The target, a TfoX domain-containing protein, had this sequence: MNELAAYIEDIFALFGPVSLRRMFGGHGIFRDGVMFGLVFDGTLYLKADAENIAAFEQQGLEQFTYTRQGKLVGLSYYRAPDHLMEDPHDAVRWAQGSFAAALRADRKRAQRTKRHPAF

The starting design was a 73-residue minibinder: EELLGLQDEGFTYREVASYNPEFVDYVGFFVDIMEALFEDEDEGDEEVKERIFRELREEVKEFAREIIAKARQ

The binder lay with its third and fourth helices against the target's strands and loops. At the center, target F24 was surrounded by binder Y26, F29, F30, L56, E59 and V60, and binder F29 also reached a hydrophobic patch formed by target M23, M35, L38, L75 and Y77. Around this center, the target's positively charged R21, R68, K71, R109 and R112 paired with acidic binder side chains. All structures and outcomes described here came from computation, and none was measured in the laboratory.

## Round 1: L56E and E66K

L56E and E66K, both in helix 4, were predicted to weaken binding, so the starting sequence remained the working design. L56 had rested against target F24 and R68. Glutamate still touched F24, and it made a hydrogen bond to target Y66 and a salt bridge to R68. K66, however, gave up the salt bridge to target R21. That loss, or the cost of partly burying a charge beside a phenyl ring, may have outweighed the new bonds.

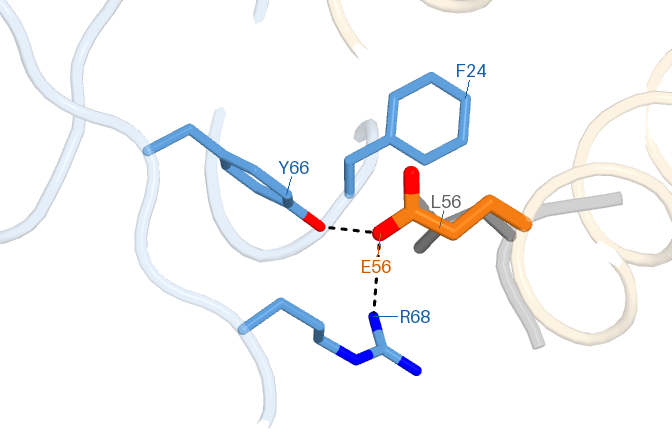
L56E beside target F24, Y66 and R68, with the old side chain in gray, the new one in orange and target residues in blue. Each close-up shows one of several predicted models, with close polar atoms joined by dashes; the text follows the consensus of the predictions, so the two can differ.

## Round 2: E59L and F63D

Predicted affinity fell with E59L and F63D, and neither was kept. Leucine stayed against target F24 but could not reproduce E59's hydrogen bond to its backbone. D63 replaced aromatic packing against target R21 with a salt bridge, while binder E66 lost its own bridge to that arginine, suggesting that one ion pair had merely displaced another. Binder D45 also parted from target K71.

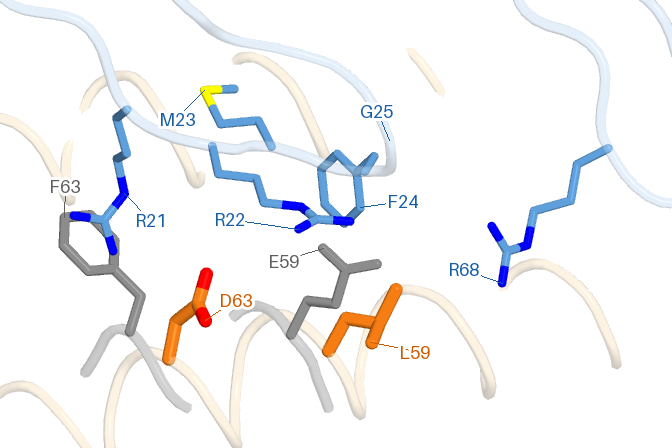
E59L and F63D near target R21, F24 and R68.

## Round 3: E39A and D40L

E39A and D40L, at the end of helix 3 and in the following loop, were predicted to strengthen binding and entered the working design. Position 39 had no lasting target contact before or after. Position 40 traded a salt bridge to target K71 for packing against target V73, and binder E35 lost its bridge to target R112. Leucine plausibly suited the nonpolar valine while binder D45 still served K71, although E39A may also have contributed.

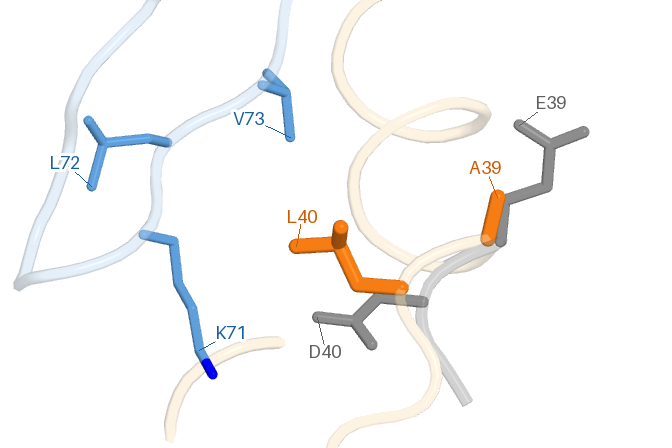
D40L and E39A with target K71, L72 and V73.

## Round 4: D45Q and I52L

With D45Q and I52L, predicted affinity fell, and the working design stood. Neutral Q45 lost the salt bridge to target K71 and only grazed it. I52 had spanned target R68, Q69 and K71, whereas leucine, branching one carbon farther out, reached only R68. Nearby, binder R51 lost its hydrogen bond to target Q69, and binder E59 replaced E55 as the partner of target R68. Even a swap between isomers may have unsettled this stretch of helix 4.

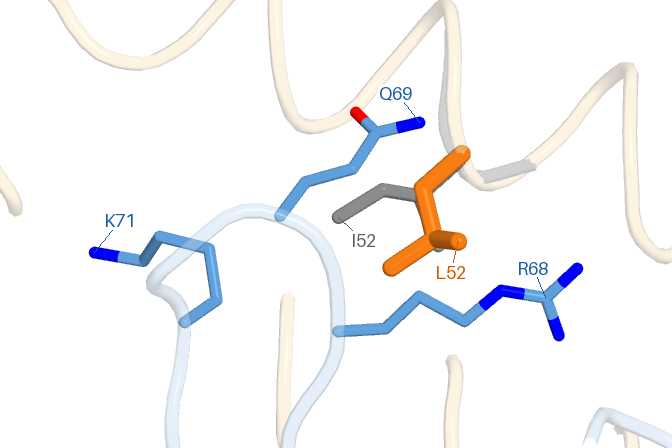
I52L beside target R68, Q69 and K71.

## Round 5: D25Y and L40H

The pair D25Y and L40H lowered predicted affinity and was dropped. In helix 3, D25 had accepted a hydrogen bond from the backbone of target M35, despite lying near the like-charged target D106. Tyrosine removed that charge and spread across target G33, V34, M35, A102 and D106, but lost the bond. H40 let go of target V73. Broader contact apparently did not repay these losses.

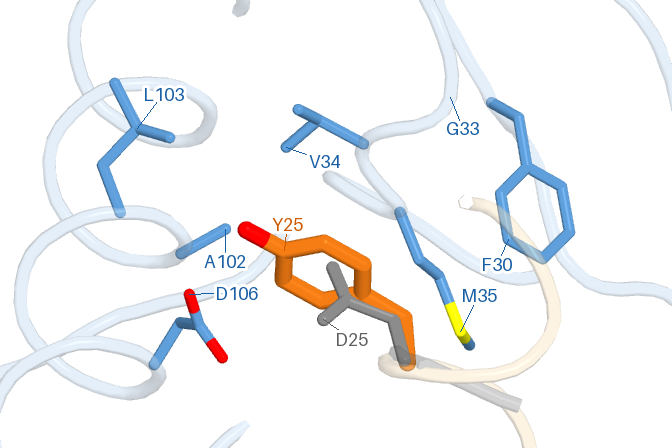
D25Y among target G33, V34, M35, A102 and D106.

## Round 6: Y26W and V48W

Two tryptophans, Y26W and V48W, were predicted to weaken binding greatly and were discarded. W26 retained target R21, M23 and F24, adding contact with target F30 and a hydrogen bond to the backbone of target R22. W48 still touched target K71, but binder L37 and D45 both lost that lysine. The bulky ring at 48 may have crowded them out, though its effect could not be separated from that of W26.

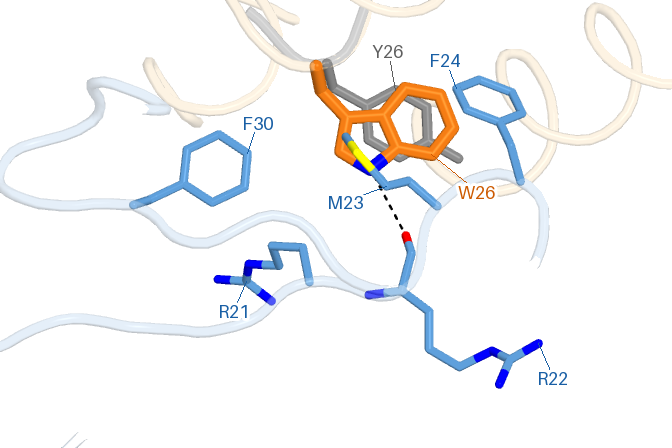
Y26W with target R21, R22, M23, F24 and F30.

## Round 7: F11P and R14E

Predicted affinity rose with F11P and R14E, and both were carried forward. These helix 2 positions had no persistent contact with the target in either form, so contacts did not explain the gain. An effect on the binder's shape or overall charge was possible.

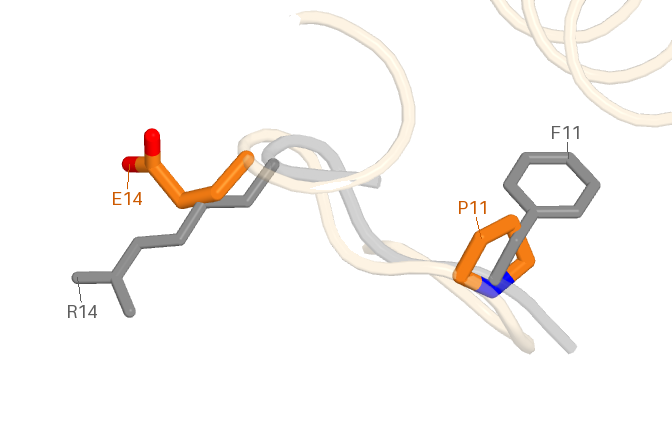
R14E and F11P, with no target residue near enough to be drawn.

## Round 8: F30Y and V60L

F30Y and V60L brought a steep fall in predicted affinity and were not adopted. Both original side chains had leaned on target F24. Y30 still did, but L60 only brushed it, and binder L56 lost contact with target R68. An added hydroxyl and a longer aliphatic side chain may have fitted poorly where helices 3 and 4 enclosed the target's ring.

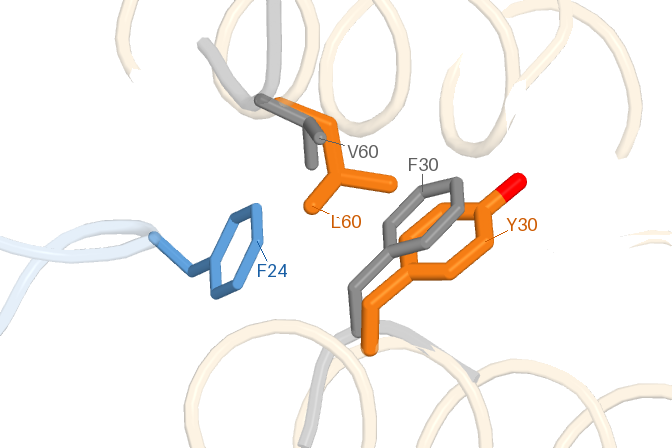
F30Y and V60L around target F24.

## Round 9: F29Y and I52K

F29Y together with I52K was predicted to weaken binding severely, leaving the working design unchanged. The variant could not be placed reliably on the target, so its contacts were unknown. F29 had occupied the hydrophobic patch, where a hydroxyl might have lacked a partner, and lysine at 52 might have been repelled by target R68 and K71. Both ideas rested only on the earlier structure.

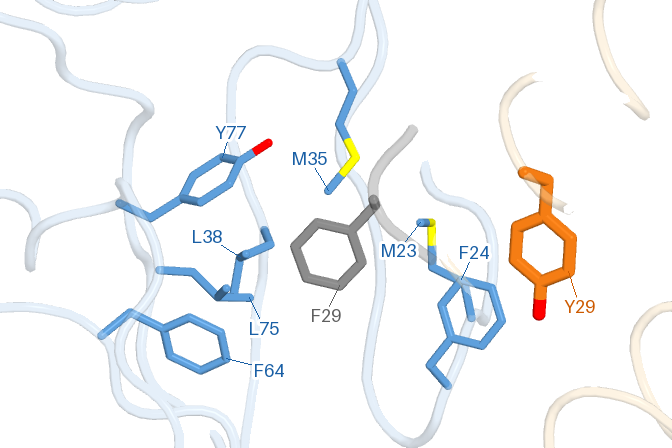
F29Y laid onto the earlier design's pose, among target M23, F24, M35, L38, L75 and Y77.

## Round 10: F30W and D42Y

Predicted affinity fell after F30W and D42Y, and the pair was set aside. In the working design, loop residue D42 by now formed a salt bridge with target K71, and tyrosine made no stable contact in its place. W30 remained against target F24, but binder L56 again lost target R68. Either the missing charge or the larger ring could have been responsible.

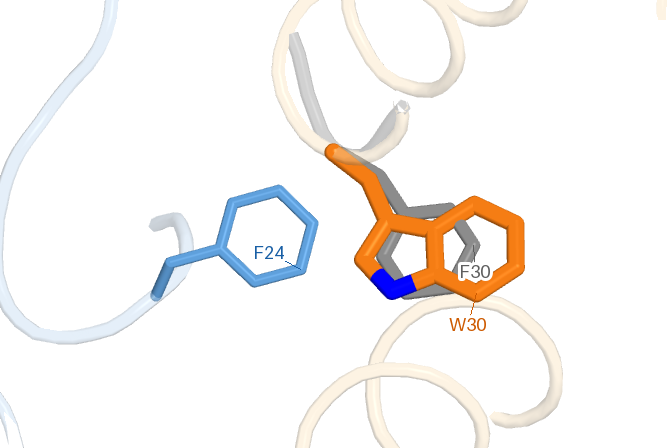
F30W beside target F24.

## Round 11: F29L and R51S

F29L and R51S left predicted affinity about the same and were not taken up. Leucine held on to target M23, F24 and M35 but no longer reached L38, L75 or Y77. Serine preserved the hydrogen bond that R51 had made to target Q69. Unless the changes offset each other, a smaller nonpolar residue at 29 and a small polar one at 51 appeared sufficient.

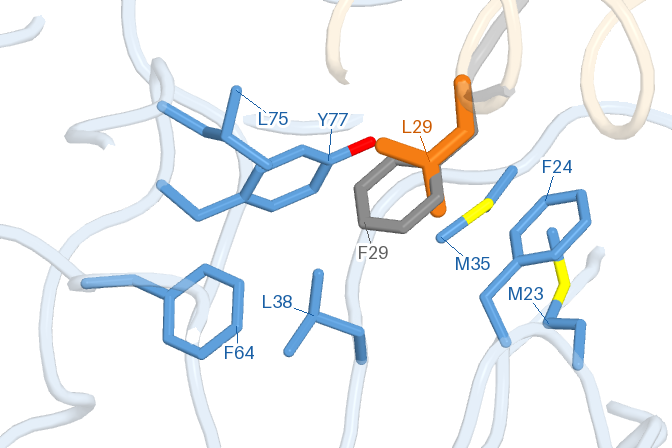
F29L facing target M23, F24, M35, L38, L75 and Y77.

## Round 12: F30L and E59D

The changes F30L and E59D were predicted to weaken binding and were left behind. Both new residues touched target F24, but aspartate, one methylene shorter than glutamate, no longer bonded to its backbone. Binder I33 also lost its contact with that residue. As in round 2, the result was consistent with a need for glutamate's polar tip and reach at 59.

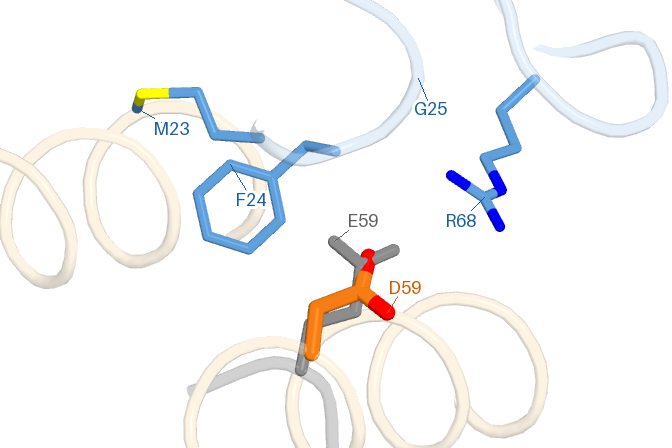
E59D near target M23, F24, G25 and R68.

## Round 13: I33Y and V48T

With I33Y and V48T, predicted affinity declined, so neither was retained. I33 had lain against both target F24 and Y66. Tyrosine kept Y66 but exchanged F24 for target V73, while T48 touched target K71 as valine had. Thinner packing around F24 was one plausible cost, and threonine's added polarity was another.

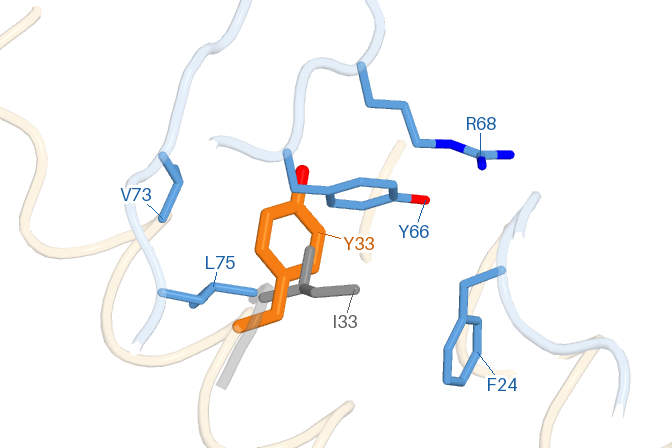
I33Y with target F24, Y66 and V73.

## Round 14: D25S and F30I

Predicted affinity fell sharply with D25S and F30I, and the working design stayed as it was. Serine kept the bond to the backbone of target M35 and added a hydrogen bond to target D106, which looked favorable. I30 still met target F24, but binder Y26 lost that contact, binder L56 lost target R68, and binder E22 lost a salt bridge to target R21. This hinted that β-branched isoleucine had disturbed the center, although neither change was tested alone.

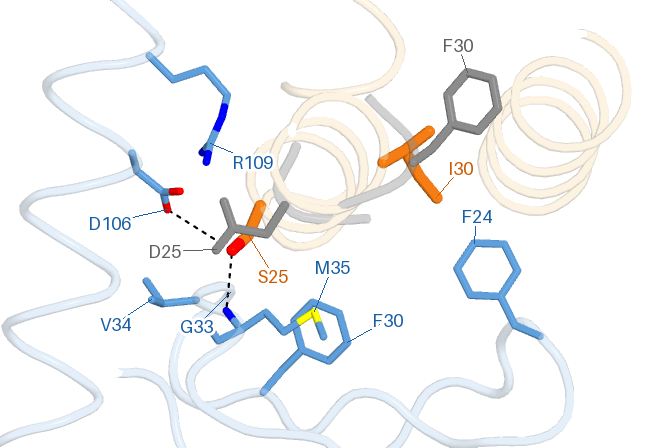
D25S and F30I with target F24, V34, M35 and D106.

## Round 15: D8L and V60T

D8L and V60T were predicted to strengthen binding and joined the working design. Position 8, in helix 1, made no sustained target contact with either side chain, and T60 only skimmed target F24, where valine had packed. The contacts offered no explanation for the gain. Since L60 had also drawn away from F24 in round 8, that particular loss was unlikely to explain the earlier drop.

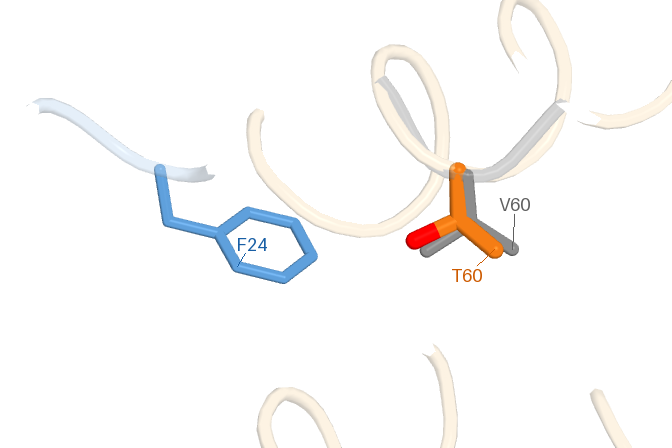
V60T beside target F24.

## Round 16: D25H and D45W

A large fall in predicted affinity followed D25H and D45W, and both were rejected. Histidine touched target V34 and M35 and hydrogen-bonded to D106, but gave up the bond to the M35 backbone. Tryptophan lay against target K71 without being able to pair with its charge, and binder I33 lost target F24. The two missing polar bonds, which echoed rounds 4 and 5, may have contributed.

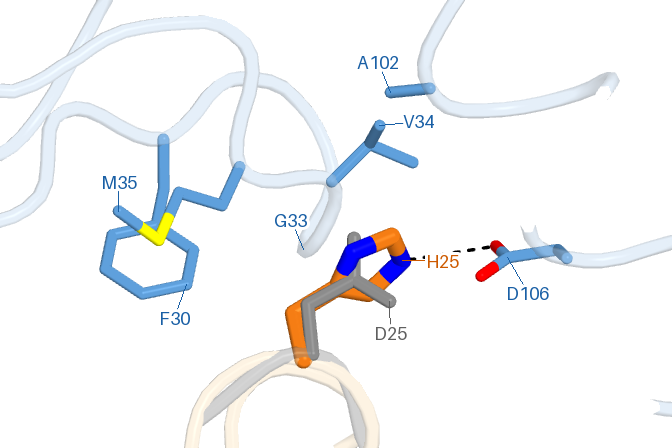
D25H near target V34, M35 and D106.

## Round 17: Y26F and I52E

Y26F and I52E were predicted to weaken binding and went no further. Without the hydroxyl, F26 still packed against target R21, M23 and F24. E52 gained a salt bridge to target R68 and a hydrogen bond to target Y66, but left K71. Binder L56 lost target R68, and binder E22 lost its bridge to target R21. As in round 1, new polar bonds seemed a poor exchange for an aliphatic side chain.

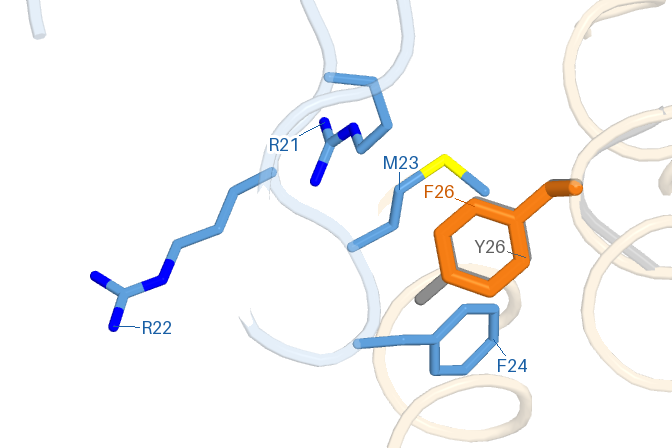
Y26F alongside target R21, R22, M23 and F24.

## Round 18: I52Y and F63I

Predicted affinity fell steeply with I52Y and F63I, and neither was kept. No trustworthy arrangement of the complex emerged, so any explanation was tentative. Tyrosine may have been too large for the space beside target R68, Q69 and K71, while isoleucine lacked the flat ring that F63 had offered target R21.

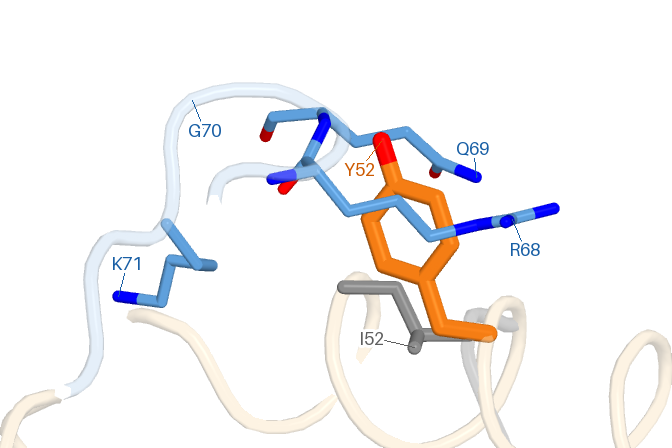
I52Y laid onto the earlier design's pose, beside target R68, Q69, G70 and K71.

## The resulting design

The best design overall was the one from round 15: EELLGLQLEGPTYEEVASYNPEFVDYVGFFVDIMEALFALEDEGDEEVKERIFRELREETKEFAREIIAKARQ

It carried D8L, F11P, R14E, E39A, D40L and V60T. Its interface was modelled with confidence, and its predicted affinity was far above that of the start.

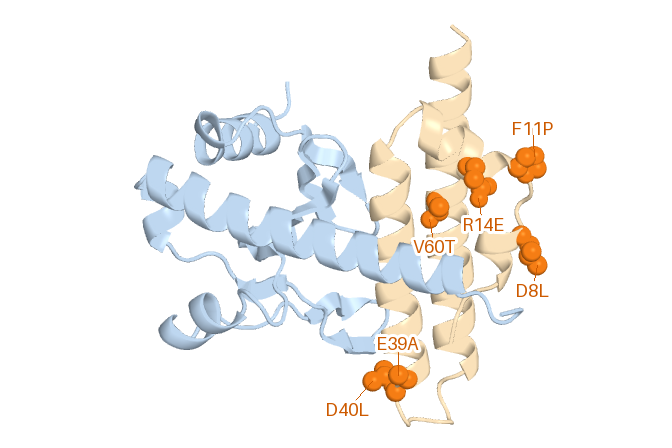
The whole final complex, with the target in pale blue, the binder in pale orange and side chains that differ from the start as orange spheres.

## What the predictions favored

Every round paired two changes, so preferences at single positions remained inferences. The predictions favored a snug hydrophobic enclosure for target F24, built from binder Y26, F29, F30, I33 and L56. Leucine was tolerated at 29, whereas every variant replacing binder F30 or I52 lowered predicted affinity. Phenylalanine and isoleucine were the preferred side chains there, along with leucine at 40 against target V73.

Around that center, the predictions favored binder D25 and E59 for bonds to the target's backbone, and acids opposite its basic residues: binder E22 and E66 for R21, D32 for R109, E55 for R68, and D42 and D45 for K71. The gains came at the edge of the interface or away from it. The choices to avoid, by these predictions, were charges at binder positions 52 and 56, bulky rings at 25, 33, 48 and 52, and removal of the acids at 42, 45 and 66.